# A minibinder on the surface of L-rhamnose mutarotase

The starting design was a 90-residue minibinder that laid its third and fourth helices against L-rhamnose mutarotase from a Gemmatimonadota bacterium. All structures and binding effects described here were computed, not measured.

Target sequence: MQQFGLTLELKDDPEIIAKYKEFHANPWLEPLQGAKDVGVVDMKIFLLGTRMFMYLTAVDDFVPERDFARYMEQNPKAREWDDLMRTFQQKVPEAKEDEWWATMELVFDMQLHI

Starting binder: NKKKKKKEREELSKELEELALEYAKENPDLDGLAEPLIEIIREKLKEGTLSIHSLQDAFFDYFKENGLPLSDFIDFFAYIIEEYYKRQEQ

The site had two sides. One was a target helix carrying Asp83, Arg86 and Thr87, met by binder Ile52, His53 and Gln56 from helix 3 and Phe73, Phe77, Ile81 and Tyr85 from helix 4. The other ran from a target loop at Lys11 and Asp13 into a helix bearing Glu15, Ile16, Lys19 and Phe23, and faced binder Phe60, Leu70, Ile74 and Asp75.

## Around target Asp83

Ile81→Val, in helix 4, made predicted affinity fall sharply. Isoleucine had rested against target Asp83, and with valine the binder could not be placed reliably. The extra carbon probably supplied needed reach.

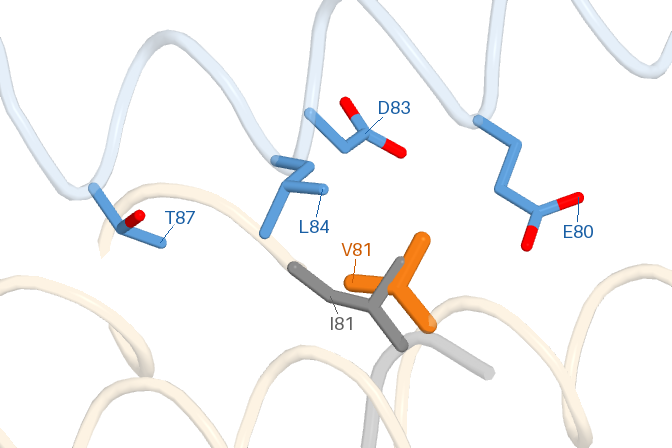
Ile81→Val near target Glu80, Asp83, Leu84 and Thr87, with the old side chain gray, the new one orange and target residues blue. In every panel, a dashed line is a polar contact in that particular model; a bond that most other predictions lack is treated as absent in the text.

His53→Asn, in helix 3, was inferior to the start by the score. Histidine had hydrogen-bonded to target Asp83 and Arg86. The shorter asparagine may not have bridged them, though the variant's pose was too uncertain to tell.

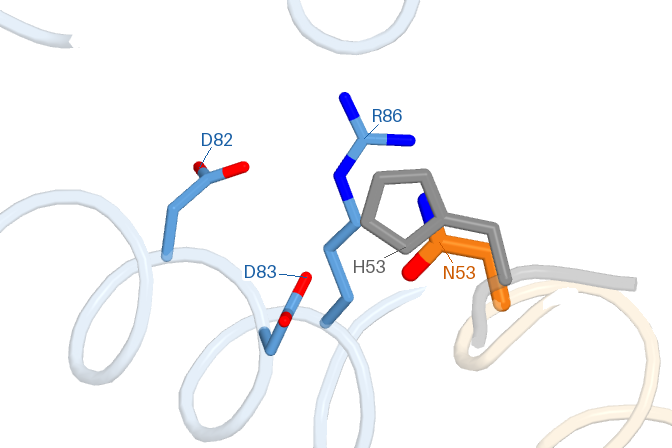
His53→Asn beside target Asp82, Asp83 and Arg86.

## From target Lys11 to Phe23

With Phe60→Tyr/Leu70→Ser/Ala78→Ile, predicted affinity rose greatly, and this variant became the incumbent. On helix 3, Tyr60 kept the contact with target Lys11 and added Ile16. On helix 4, Ser70 exchanged leucine's packing against target Asp13 and Ile16 for a hydrogen bond to Asp13 and contact with Glu15, while Ile78 reached target Phe23 where alanine had only grazed Leu84.

Elsewhere, binder Asp57 gained a salt bridge to target Lys11, and binder Gln56 and the Ser71 backbone gained hydrogen bonds to target Thr87 and Glu15, respectively. A hydroxyl suits an acidic edge and a larger hydrophobe suits a phenyl ring, but no single replacement could be credited.

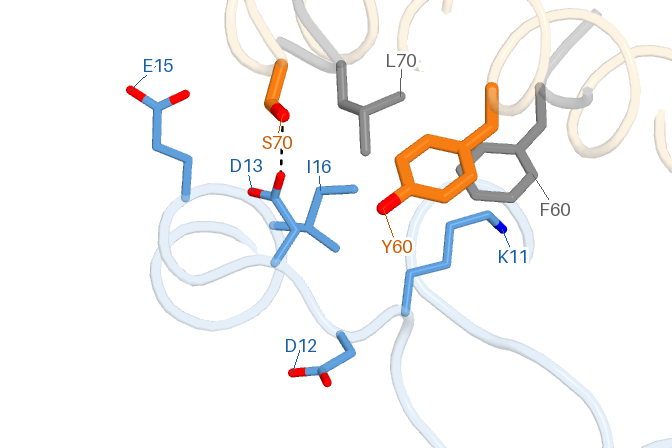
Phe60→Tyr/Leu70→Ser near target Lys11, Asp13, Glu15 and Ile16.

Ile78→Tyr was expected to hurt this new incumbent. The ring touched target Leu84 as well as Phe23, but binder Ile74 lost contact with target Glu15, and binder Phe77 with Thr87. Its bulk may have shifted helix 4.

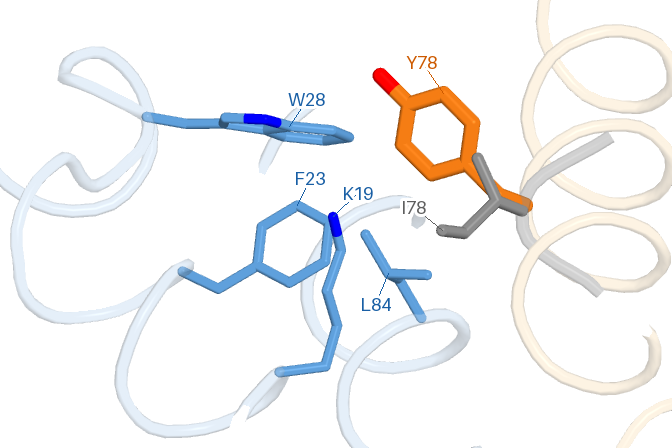
Ile78→Tyr among target Lys19, Phe23, Trp28 and Leu84.

## The middle of helix 4 and its helix 3 neighbors

Ile52→Thr/Ile74→Phe was far inferior by the score. Ile52 had leaned on target Asp83, while Ile74 had nestled among target Glu15, Ile16, Lys19 and Phe88. No dependable pose emerged. A rigid ring may have crowded that niche, although the threonine could also have been responsible.

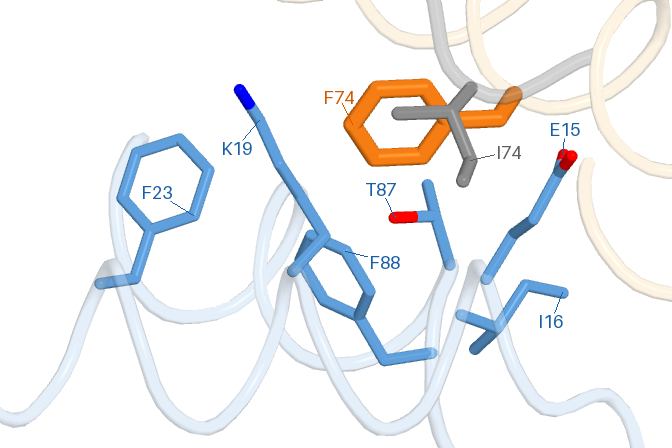
Ile74→Phe among target Glu15, Ile16, Lys19 and Phe88.

Predicted affinity for His53→Tyr/Ile74→Trp also fell steeply, and the binding mode was again uncertain. This variant removed the histidine bonded to target Asp83 and Arg86 and put a still larger ring at position 74. Crowding would fit both results, but neither isolated it.

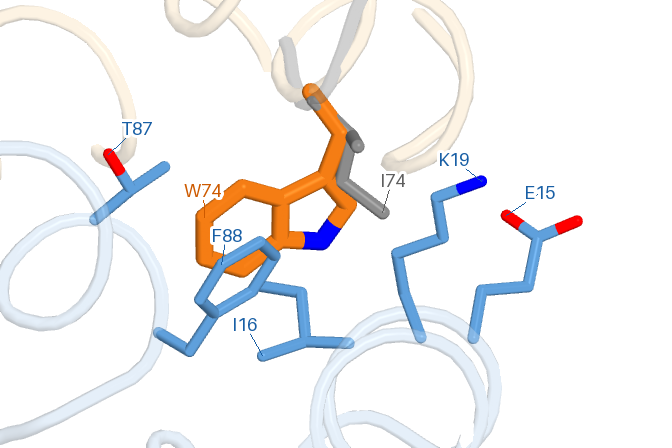
Ile74→Trp, laid onto the earlier design's pose, near target Glu15, Ile16, Lys19 and Phe88.

## Around target Thr87

Phe77→Leu, in helix 4, left predicted affinity essentially unchanged and was not kept. Leucine lay against target Thr87 just as phenylalanine had, suggesting that this contact did not need an aromatic ring.

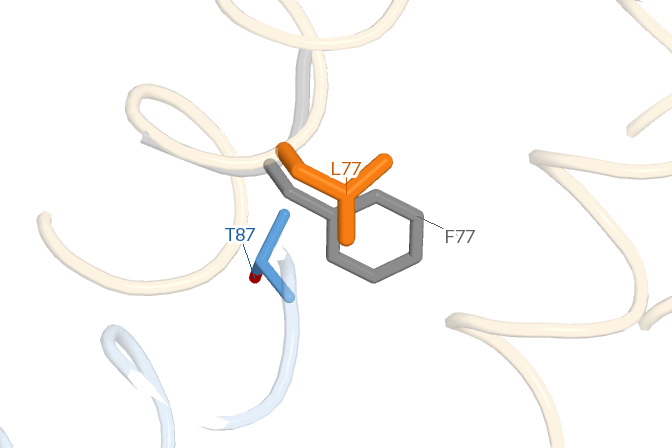
Phe77→Leu beside target Thr87.

Gln56→Ala/Ser70→Ala was inferior by the score. Ala56 still touched target Thr87 but lacked glutamine's hydrogen bonds to that residue and to the Asp83 backbone. Ala70 stayed against target Glu15 without the bond to Asp13. Lost polar contacts were the likely cost, though this pair could not show which mattered.

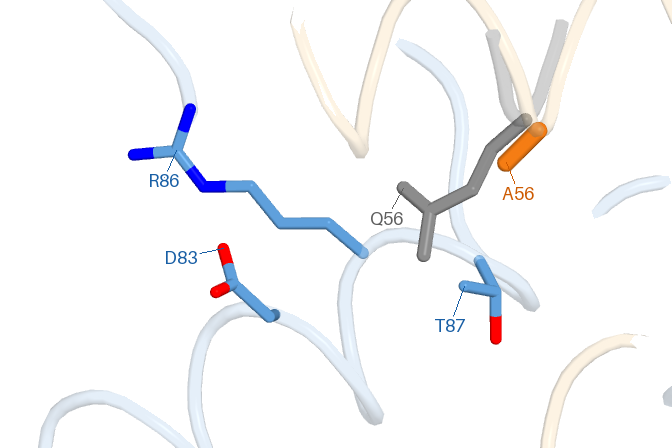
Gln56→Ala facing target Asp83, Arg86 and Thr87.

Gln56→Glu alone was expected to hurt badly. Glutamate has glutamine's shape but cannot donate hydrogen bonds, and those to target Thr87 and the Asp83 backbone disappeared. It formed a salt bridge with target Lys11, but binder Asp57 lost its own, so the new charge apparently just displaced an existing partner.

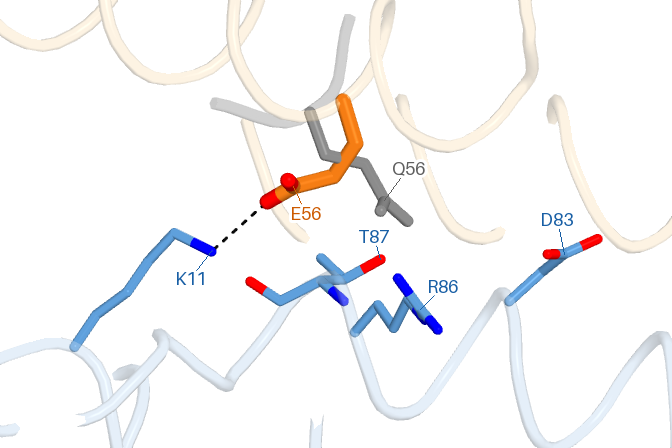
Gln56→Glu near target Lys11, Asp83, Arg86 and Thr87.

Gln56→Leu/Tyr60→Phe brought another large fall in predicted affinity. Phe60 preserved the packing against target Lys11 and Ile16, whereas Leu56 touched Thr87 with none of glutamine's hydrogen bonds. That pointed toward position 56, without excluding a role for the tyrosine hydroxyl.

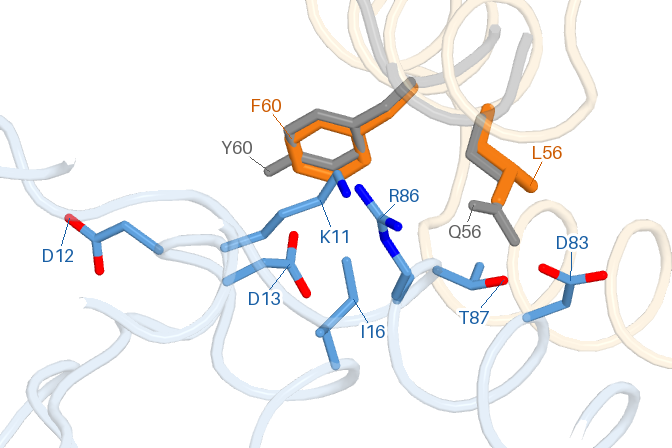
Gln56→Leu/Tyr60→Phe with target Lys11, Ile16, Asp83 and Thr87.

For Ile52→Met/Phe77→Trp, predicted affinity fell. Methionine only brushed target Asp83, and tryptophan found no partner beyond Thr87. Binder Gln56 moved its hydrogen bonds to the backbone of target Arg86 and Thr87, perhaps nudged by the larger ring. Either that rearrangement or the looser packing could have been the cause.

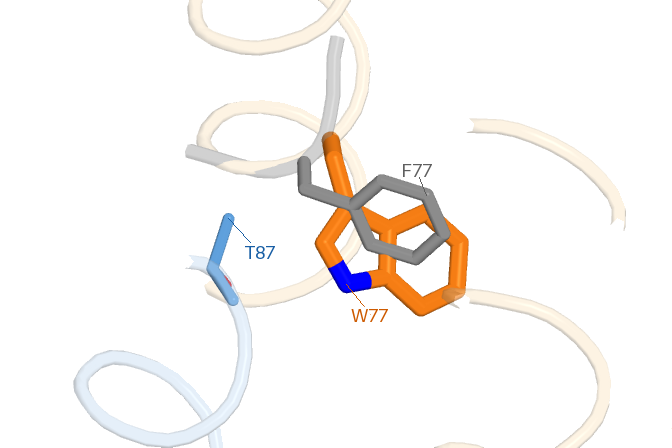
Phe77→Trp beside target Thr87.

Phe73→Tyr, in helix 4, was superior by the score and was carried forward. The ring still lay against target Ile16 and Thr87, and the added hydroxyl bonded to the Thr87 backbone. The benefit plausibly came from gaining a polar anchor without giving up packing.

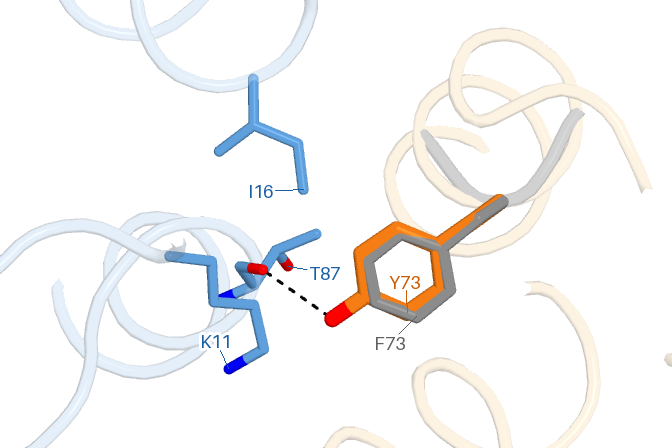
Phe73→Tyr near target Lys11, Ile16 and Thr87.

## The acidic rims and the ground between them

Ser71→Asp/Tyr85→Glu, at opposite ends of helix 4, was far inferior to the updated incumbent by the score. Asp71 kept its backbone bond to target Glu15 but brought a negative charge close to it. Tyr85 had covered target Arg79, Glu80 and Asp83 and hydrogen-bonded to Asp83. Glutamate retained only the Glu80 packing and set its charge near Asp83, so repulsion at either end probably contributed.

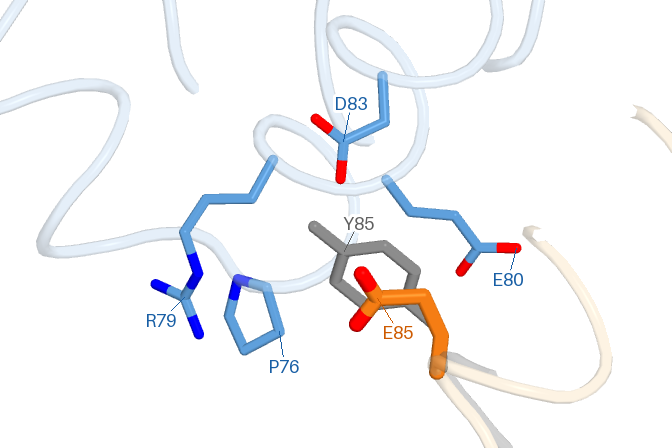
Tyr85→Glu near target Pro76, Arg79, Glu80 and Asp83.

Gln56→Arg/Tyr60→Ala, both in helix 3, was expected to hurt severely. It removed the amide bonded to target Asp83 and Thr87 along with the ring covering Lys11 and Ile16. The complex could not be modelled with confidence, leaving the arginine's behavior unknown.

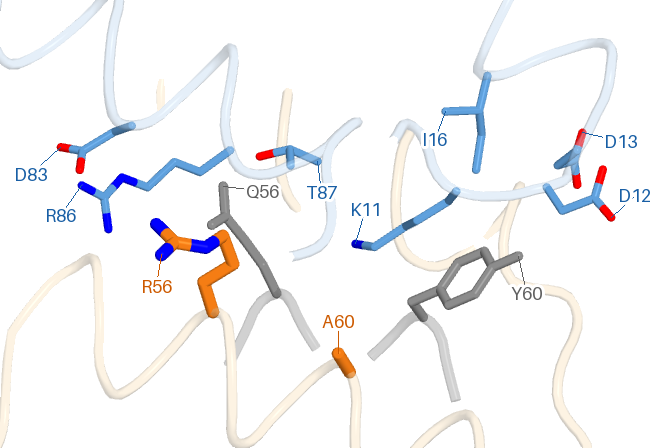
Gln56→Arg/Tyr60→Ala with target Lys11, Ile16, Asp83, Arg86 and Thr87.

With Tyr73→Glu/Ile74→Thr/Tyr85→Pro, predicted affinity fell a long way, and no trustworthy pose remained. The old side chains had packed along the target from Ile16 and Phe88 to Arg79. Glutamate and threonine offer less hydrophobic surface, and proline tends to break helices, so any of the three could have done harm.

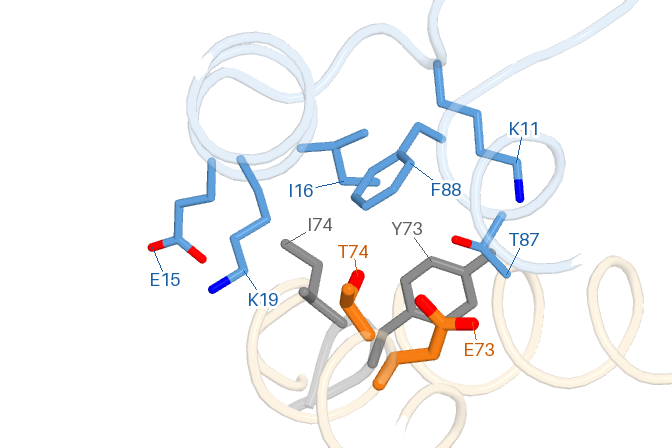
Tyr73→Glu/Ile74→Thr near target Ile16, Lys19, Thr87 and Phe88.

## Polar contacts at target Asp83, Thr87 and Asp13

His53→Ala/Phe77→Arg was expected to help, and it became the incumbent. Ala53 gave up the hydrogen bond to target Arg86 and scarcely reached the surface. Arg77 kept phenylalanine's contact with target Thr87 while hydrogen-bonding to it and to the Asp83 backbone. Binder Gln56 released those same bonds and turned to target Lys11, and binder Tyr60 gained a bond to Asp13.

Arginine, with a long stem for packing and a tip rich in donors, seemed to have taken over glutamine's job. That might explain why losing histidine was tolerable here, although neither replacement was tested alone.

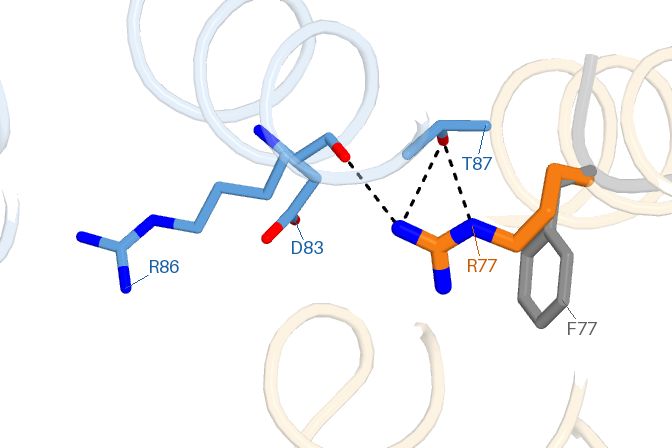
Phe77→Arg facing target Asp83, Arg86 and Thr87.

Ser70→Ala, near the beginning of helix 4, was about level with the incumbent by the score, and serine stayed. Alanine lost the hydrogen bond to target Asp13, as did binder Tyr60, but it kept the backbone bond to Glu15 and added contact with Ile16. Packing may have offset the polar loss. This also hinted that the earlier double alanine variant had suffered mainly at position 56, albeit in a different background.

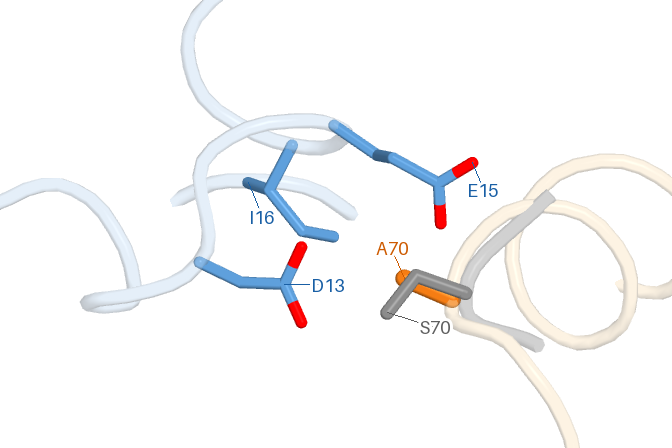
Ser70→Ala beside target Asp13, Glu15 and Ile16.

## The whole interface

The best design carried His53→Ala/Phe60→Tyr/Leu70→Ser/Phe73→Tyr/Phe77→Arg/Ala78→Ile. It was far superior to the start by the score, and its interface was predicted with confidence.

Final binder: NKKKKKKEREELSKELEELALEYAKENPDLDGLAEPLIEIIREKLKEGTLSIASLQDAFYDYFKENGLPSSDYIDFRIYIIEEYYKRQEQ

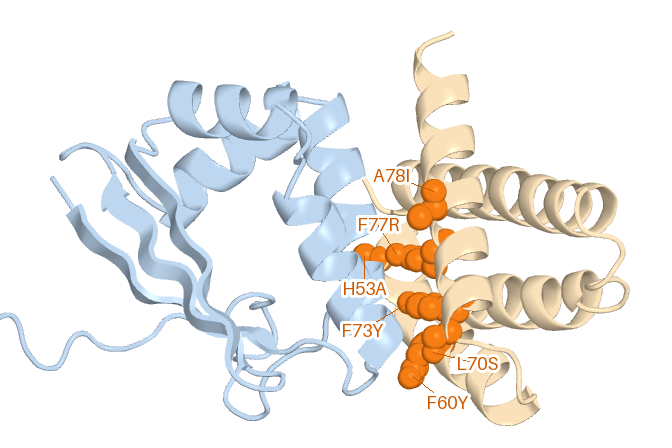
The final complex, with the target pale blue, the binder pale orange and side chains that differ from the start as orange spheres.

The predictions favored a binder with medium-sized aliphatic side chains along helix 4: Ile74 against target Ile16, Lys19 and Phe88, Ile78 against Phe23, and Ile81 against Asp83 and Leu84. Around these they favored residues that both pack and hydrogen-bond: binder Tyr73 and Arg77 at target Thr87, Tyr85 at Asp83, and Tyr60 at Asp13. Binder Gln56 and Asp57 held target Lys11, and position 70 accepted either serine or alanine.

The predictions argued against shortening Ile81, enlarging Ile78 to tyrosine, making position 56 acidic, or exchanging His53 for asparagine on its own. Less certainly, because the replacements came in groups, they disfavored other substitutes for Gln56, aromatic rings at position 74, and carboxylates beside target Glu15 or Asp83.